Q: The target is a type II toxin-antitoxin system VapC family toxin from a Candidatus Bathyarchaeota archaeon, possibly just one domain: MRLVVDASVVAKWFNIEELSNKAVEVKEAFVEGTLELAAPIHIIYEVGNSIWRNTQLREEDAGEAIASLIRIGLHLLAPDMERARRAMEIARLKKTTFYDATYLQAGEELKTPLLTADESQMAAGRGLVKTIHLSEVKL

The starting design is a 67-residue minibinder: MSRRDRKRLSRAERRRYLELFRDIDPELFEDGVELFDRKGPDATLEDVQSLFVRFFARSEERALRRR

Predicted structure:
């Protein structure tokens, strides 16, 4: 089983917030090898920024968090011309940000559902890529 | 002191975090119990966040071994 994940899900691995319990279920399935996870590579920076914004993380813990994210080994998709052009088309079609559209593009390319905790992303995926809200994921 | 005044947790907040930790993972719950037994009203959100990040580090160790 494979899912594309966005920053709204992965950030919950490091920042204690609503649905962190569900996000941990996803992480545990990935760690156990029953679930593969993919994302555009810029997810590292989006999650890193969310860690930086978390005023309740000690500097050492924040540094360890972002390092651990890289080491856990998500399947990260690099940008290329075709991916970028398609993401731009999706962004215009669905009226999303370019960043959000890259996650939809990854799901489209990989023929893989997008897991998100963002209702706007759920709406944007309608008719393009299967989207699953984190609260409803079944593993 | 950092701009992050370390927010101390009320008794109700400490209870809510323990319930969340119990739902997430038994070891995380035990770590939370130990923290709150040791620090009581001096426990902070920073302490809780540290436990959560360290919990992730254990998962990362397991992922590396499965590769």
């Amino acid at each position: 089983m494979r899912l594309v994940v966005d920053a709204s899900v992965v950030a919950k691995w490091f920042n204690i917030e609503e649905l962190s319990n569900k996000a941990v279920e996803v992480k545990e399935a990935f760690v156990e090898g029953t679930l593969e996870l993919a994302a555009p590579i810029h997810i590292i920076y989006e999650v890193g920024n969310s860690i930086w914004r978390n005023t309740q993380l000690r500097e050492e813990d924040a540094g360890e968090a972002i390092a651990s994210l890289i080491r856990i080994g998500l399947h990260l998709l690099a940008p290329d011309m075709e991916r970028a052009r398609r993401a731009m088309e999706i962004a215009r079609l669905k009226k999303t940000t370019f960043y959000d559209a890259t996650y939809l593009q990854a799901g489209e390319e990989l023929k893989t559902p997008l897991l998100t905790a963002d209702e706007s992303q759920m709406a944007a995926g309608r008719g393009l890529v299967k989207t699953i809200h984190l609260s409803e994921v079944k593993l | 002191m950092s701009r992050r005044d370390r927010k101390r947790l009320s008794r109700a907040e400490r209870r809510r975090y323990l319930e969340l930790f119990r739902d997430i993972d038994p070891e995380l719950f035990e770590d939370g119990v130990e923290l709150f037994d040791r620090k009581g009203p001096d426990a902070t959100l920073e302490d809780v966040q540290s436990l959560f990040v360290r919990f992730f580090a254990r998962s990362e160790e397991r992922a590396l071994r499965r590769r």

Where do they meet?

A: Mainly along the binder's third helix, which covers target Trp13, Phe14, Ile16 and Val24, between a polar loop bearing Gln56 and Arg58 and a helix bearing Ser68, Arg71 and Ile72. Every structure and effect described here is computed, not measured.

Q: Would p.Phe52Tyr make the binder better?

A: Probably, yes. This third-helix ring keeps its packing against target residues Trp13 through Ile16 and Val24, and adds a hydrogen bond to the target's Lys12 backbone. The new hydroxyl likely anchors a ring that already fits. The variant becomes the parent sequence, the best so far.

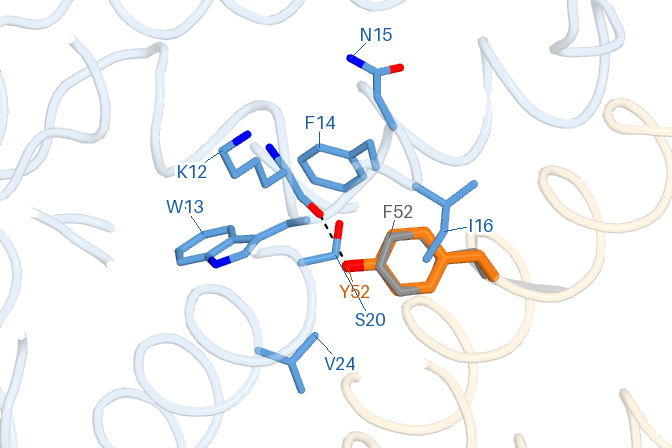
The p.Phe52Tyr edit near target Lys12, Trp13 and Phe14, with the old side chain gray, the new one orange and target residues blue. Each close-up shows one of several predicted models, with close polar atoms joined by dashes; the text counts only contacts that most of the models share.

Q: Does p.Leu45Pro + p.Glu46Gln + p.Gln49Ser retain, exceed or fall short of the parent's binding?

A: It is predicted to retain it, so the parent stays. All these third-helix positions still touch target Gln56. Losing position 46's salt bridge to target Arg58 and position 49's hydrogen bonds to target Ile16 and Asn54 appears tolerable in this combination.

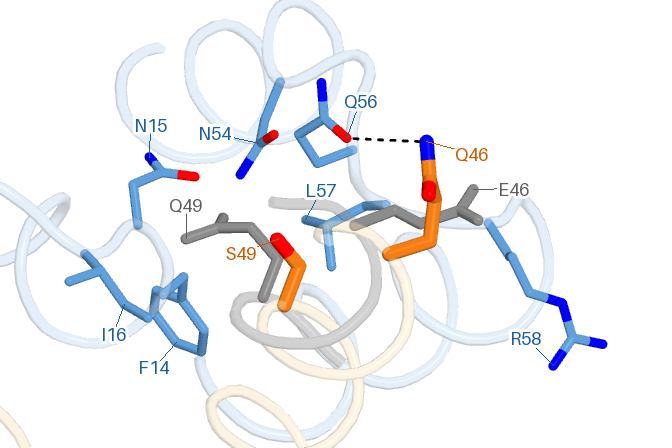
The p.Gln49Ser and p.Glu46Gln edits near target Asn54, Gln56 and Arg58.

Q: Would p.Glu46Asn hurt how this binder sticks?

A: Yes, it's predicted to hurt. The binder gives up its packing and salt bridge with target Arg58 and hydrogen-bonds to target Gln56 instead. Since the previous step lost that bridge harmlessly, asparagine's shorter reach may matter more than charge.

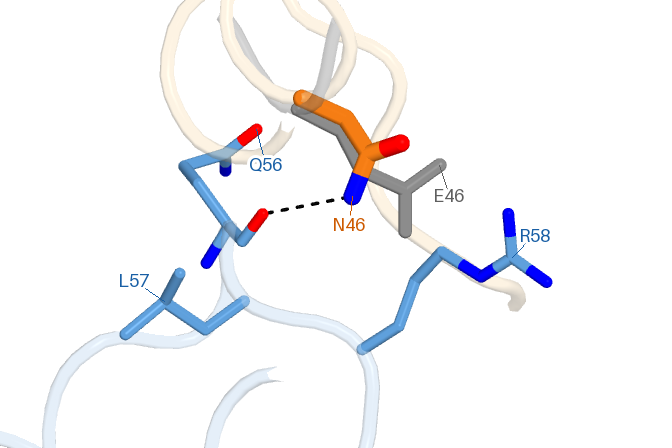
The p.Glu46Asn edit beside target Gln56 and Arg58.

Q: Should I prioritize p.Arg3Met + p.Phe21Tyr + p.Glu46Asn?

A: No, predicted binding falls. The binder's loop residue 3 leaves target Thr55, while its first-helix ring at 21 stays on target Ile16. Binder Asn46 does reach target Arg58 here, but without a salt bridge. It is a suspect, having hurt alone, though the other edits may contribute.

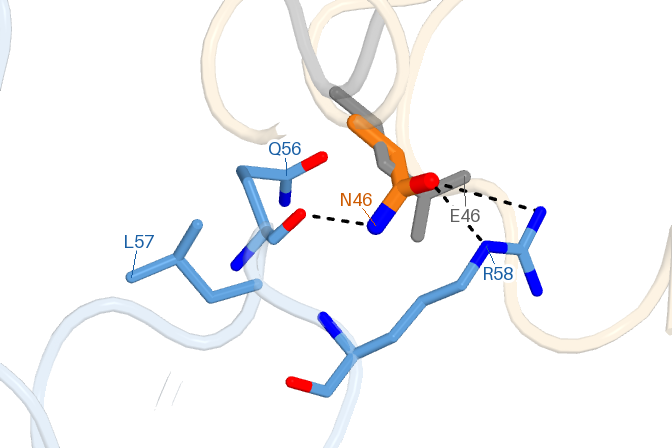
The p.Glu46Asn edit from this combination, with target Gln56 and Arg58.

Q: Would p.Glu60Arg outcompete the parent?

A: Plausibly not; they look evenly matched. Late in the binder's third helix, glutamate hydrogen-bonds to target Ser68 and pairs with target Arg71. Arginine keeps only a hydrogen bond to the target's Ile72 backbone, suggesting that the charge pair adds little overall.

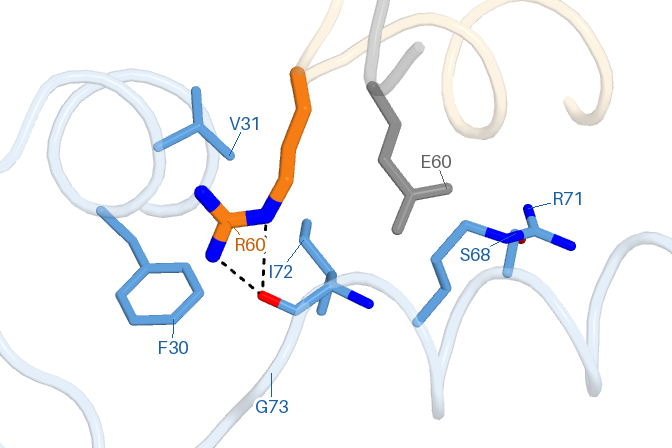
The p.Glu60Arg edit near target Ser68, Arg71 and Ile72.

Q: How does binding shift, if at all, with p.Lys7Met + p.Ile24Val + p.Tyr52Phe?

A: It is predicted to shift sharply downward. Binder position 7 still only grazes target Gln56, and 24 stays on target Asn21 and Val24. Phenylalanine gives up the hydrogen bond to target Lys12, undoing the first step, but the larger drop may involve the other edits too.

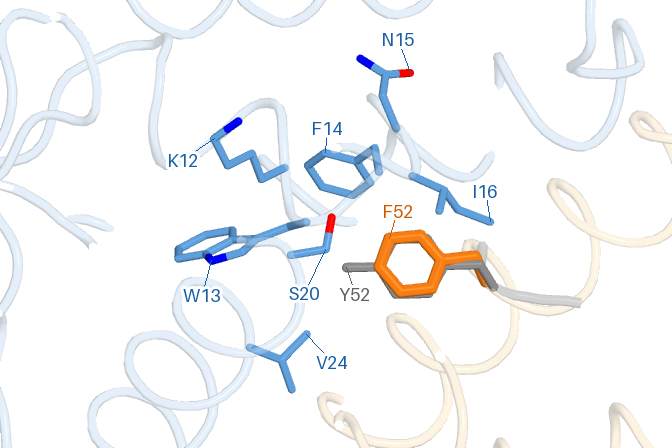
The p.Tyr52Phe edit near target Lys12, Trp13 and Phe14.

Q: Would p.Glu46Phe improve the binder?

A: Probably not; it looks unchanged. The ring cannot form the salt bridge, but lies against target Gln56 and Arg58, while its backbone hydrogen-bonds to the former. Packing may substitute for charge here.

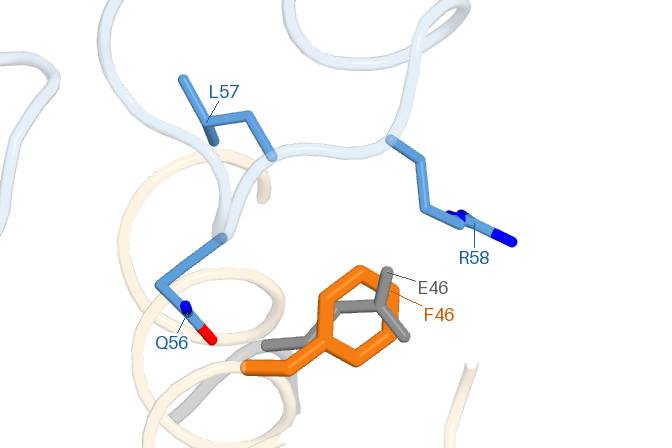
The p.Glu46Phe edit against target Gln56 and Arg58.

Q: Does p.Lys7Ile match, beat or trail the parent?

A: It matches it in predicted binding. This binder loop residue goes from brushing target Gln56 to resting on it, apparently too peripheral a contact to matter.

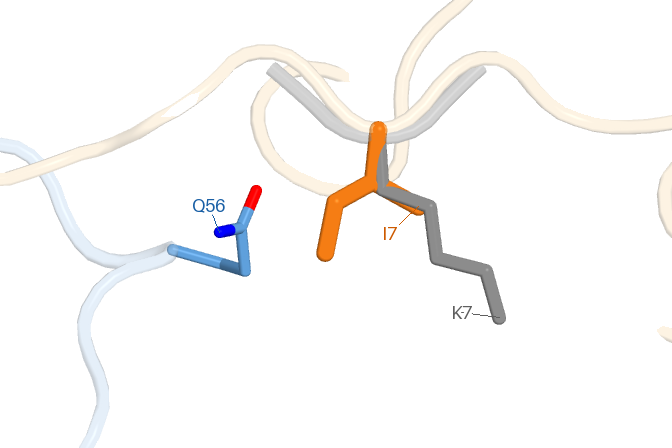
The p.Lys7Ile edit beside target Gln56.

Q: Would p.Leu45Glu weaken the binder's hold?

A: Yes, that is the prediction. Both side chains touch target Gln56, but neighboring binder Val48 loses its contact with target Ile16. A charged group may suit this spot less than a compact nonpolar one.

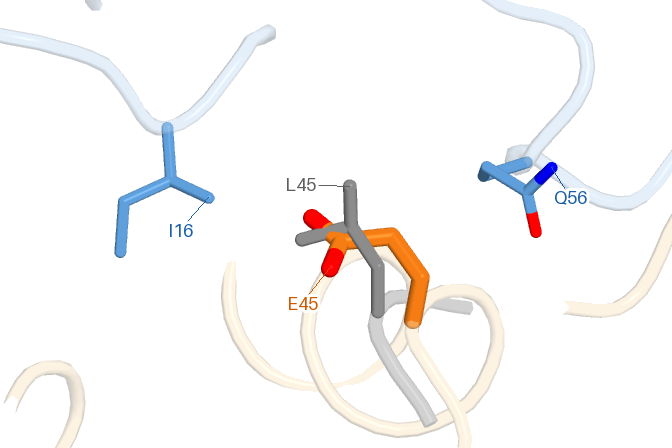
The p.Leu45Glu edit near target Ile16 and Gln56.

Q: Is p.Gln49Asn worth prioritizing?

A: Not particularly; expected binding is unchanged. Glutamine reaches target Asn15, Ile16, Asn54, Gln56 and Leu57, whereas the shorter asparagine only hydrogen-bonds to the target's Gln56 backbone. As with serine earlier, that wide network seems dispensable.

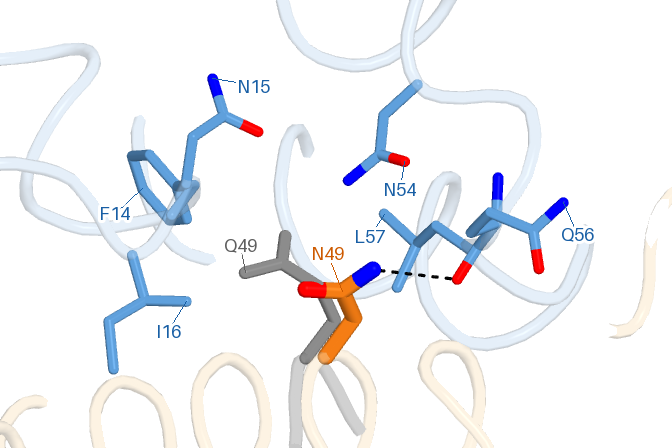
The p.Gln49Asn edit near target Ile16, Asn54 and Gln56.

Q: Would p.Leu45Tyr win against the parent?

A: No, plausibly it would lose by a wide margin. Tyrosine lies on target Gln56 just as leucine does, so the contacts don't explain the drop. The ring may simply be too bulky.

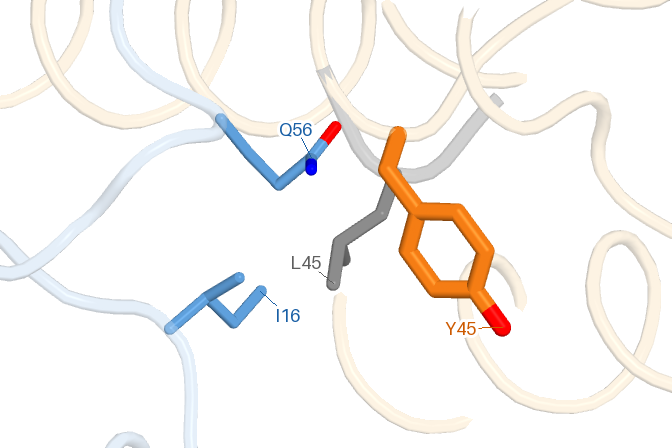
The p.Leu45Tyr edit near target Ile16 and Gln56.

Q: Can you tell me how binding shifts with p.Ile24Pro + p.Glu46Asp + p.Gln49Trp?

A: Steeply downward, in the prediction. The variant has no reliable placement on the target, so its contacts are unknown. Proline could disrupt the binder's first helix, aspartate shortens position 46, and tryptophan could crowd the target loops, but the effects can't be separated.

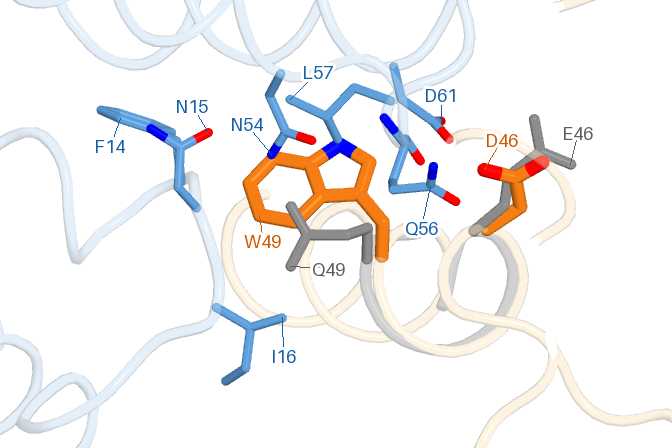
The p.Gln49Trp and p.Glu46Asp edits near target Ile16, Asn54 and Gln56, with the variant overlaid on the parent's pose.

Q: Would p.Val48Tyr make a better binder?

A: Probably not; it looks worse. Valine in the third helix sits against target Ile16, but tyrosine hardly reaches it, and binder Leu20 loses that contact too. The larger ring seems to disturb a small hydrophobic cluster.

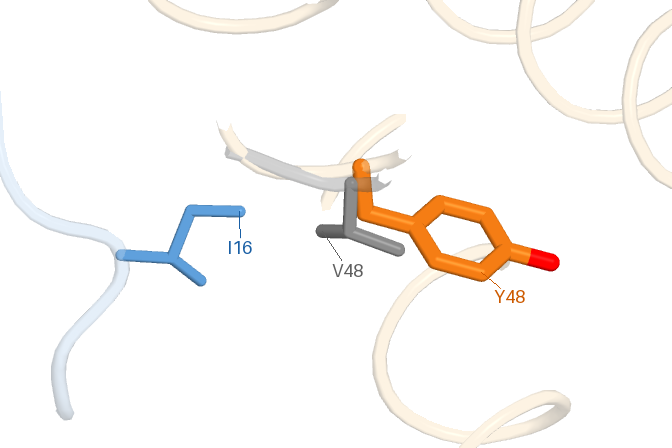
The p.Val48Tyr edit beside target Ile16.

Q: Does p.Glu60Thr retain, exceed or fall short of the parent's binding?

A: It is predicted to exceed it greatly, and becomes the parent sequence. Threonine drops glutamate's links to target Ser68 and Arg71 and simply packs against target Ile72. Since arginine brought no gain, a short, uncharged side chain may fit here better than a long one of either charge.

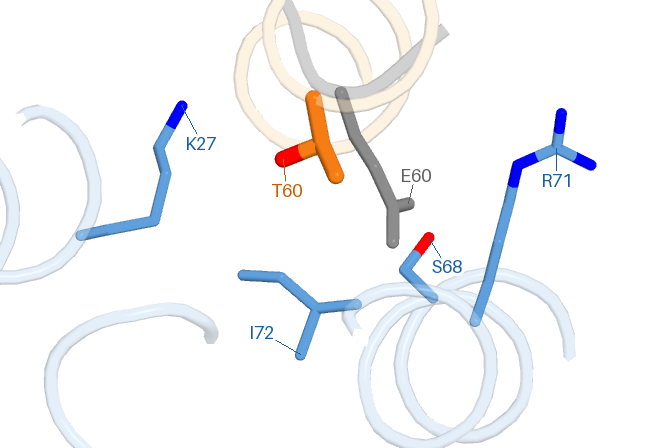
The p.Glu60Thr edit near target Lys27, Arg71 and Ile72.

Q: Would p.Asp5Ala + p.Ala57Ile + p.Ser59Asn hurt binding?

A: No, it should help, actually, and this is the new parent. In the binder's loop, Ala5 gains a backbone hydrogen bond to target Gln56. Its Ile57 covers target Glu64, Ala65 and Ser68, where alanine only skimmed the last, and its Asn59 keeps serine's hydrogen bond to target Lys27. Fuller packing could explain the gain, though no edit is isolated.

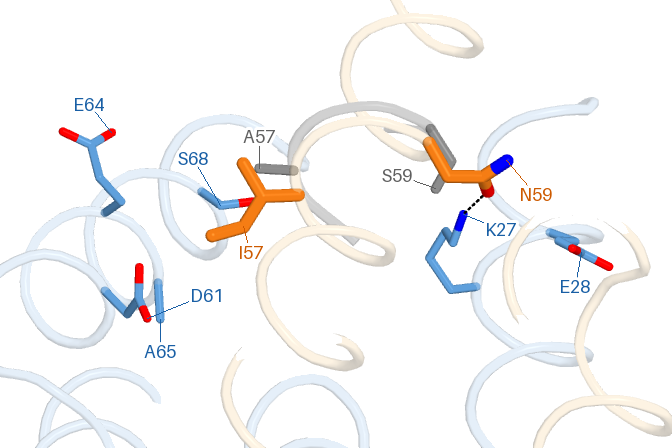
The p.Ala57Ile and p.Ser59Asn edits near target Lys27, Glu64, Ala65 and Ser68.

Q: Should p.Leu20Ile + p.Thr60Glu + p.Leu64Val be a priority?

A: No, predicted binding falls heavily. Binder position 20 largely withdraws from target Ile16 and Asn21, and 64 leaves target Val31 and Arg71. Glutamate regains the salt bridge to target Arg71 but loses the hydrogen bond threonine now makes to target Lys27. Both the reversal and the lost packing may contribute.

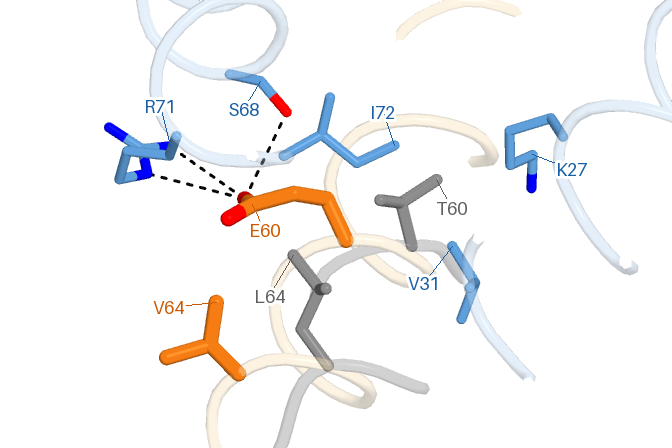
The p.Thr60Glu and p.Leu64Val edits near target Lys27, Val31 and Arg71.

Q: Would p.Pro41Glu + p.Glu46Gln + p.Ser50Ile outcompete the parent?

A: Plausibly not; they look level. Binder loop position 41 stays clear of the target. Its Gln46 trades target Arg58 for more contact with target Gln56, and its Ile50 swaps a hydrogen bond to target Asp61 for packing on target Arg58. These exchanges may cancel.

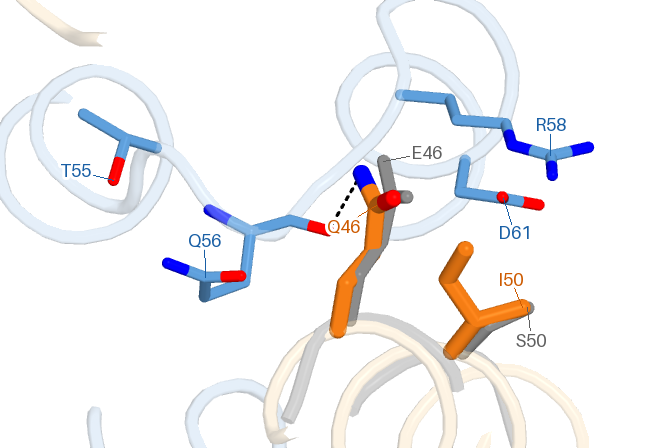
The p.Glu46Gln and p.Ser50Ile edits near target Gln56, Arg58 and Asp61.

Q: Does binding shift with p.Glu46Gln alone?

A: No shift is predicted. Glutamine loses the salt bridge but keeps glutamate's length and still lies against target Arg58, further evidence that the charge is optional.

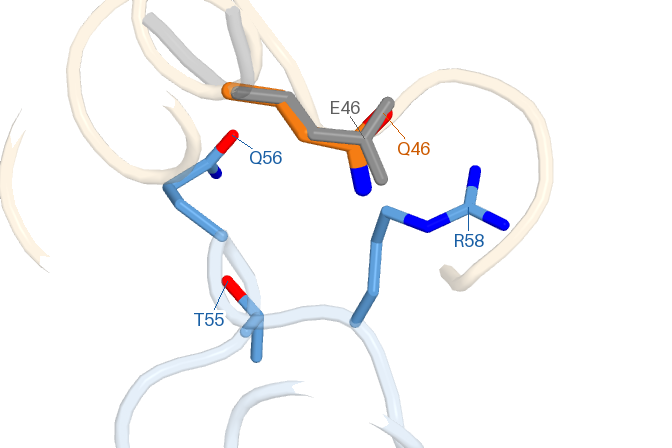
The p.Glu46Gln edit beside target Gln56 and Arg58.

Q: Would p.Val53Phe make the binder better?

A: Probably not; it looks far worse. Midway along the third helix, valine nestles against target Phe14, Leu57 and Asp61. Phenylalanine loses the first of these and extends toward target Glu64 and Ala65, while binder Ser50 and Arg54 lose contacts with target Asp61. The ring likely doesn't fit the hollow.

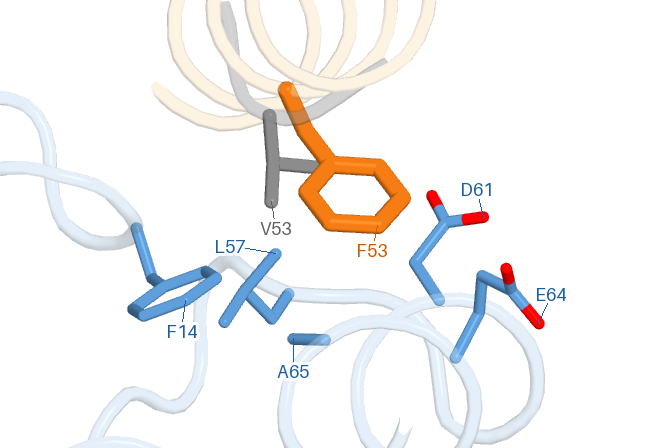
The p.Val53Phe edit near target Phe14, Leu57 and Asp61.

Q: Which design is best overall?

A: The one carrying p.Asp5Ala + p.Phe52Tyr + p.Ala57Ile + p.Ser59Asn + p.Glu60Thr, predicted to bind far better than the start, with a confidently modelled interface: MSRRARKRLSRAERRRYLELFRDIDPELFEDGVELFDRKGPDATLEDVQSLYVRFFIRNTERALRRR

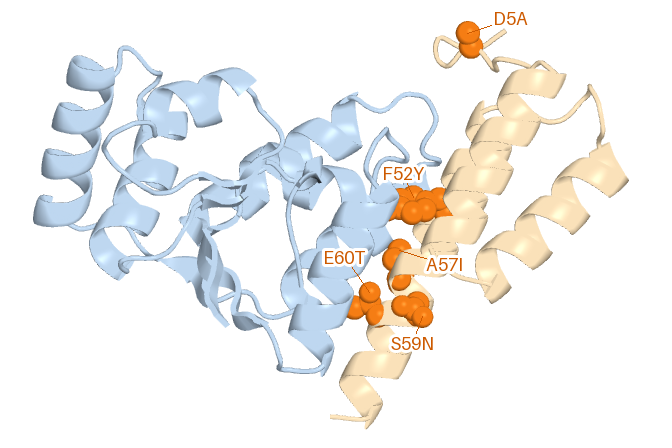
The final complex, with the target pale blue, the binder pale orange and the changed side chains as orange spheres.

Q: What does this target want from a binder?

A: The predictions favor a helix with aromatic residues at 52 and 56 over target Trp13, Phe14 and Val24, with tyrosine at 52 hydrogen-bonding to the target backbone. They prefer a short threonine at binder position 60, beside target Lys27 and Ile72, and compact nonpolar side chains at 45, 48 and 53. Binder Ile57, Leu20 and Leu64 add packing that looks useful, though the evidence comes only from combined edits.

Binder positions 46 and 49 are more forgiving, and salt bridges to target Arg58 from 46 or Arg71 from 60 appear unnecessary. In the binder, the predictions argue against large rings at 45, 48 or 53, glutamate at 45, asparagine at 46, and long charged side chains at 60.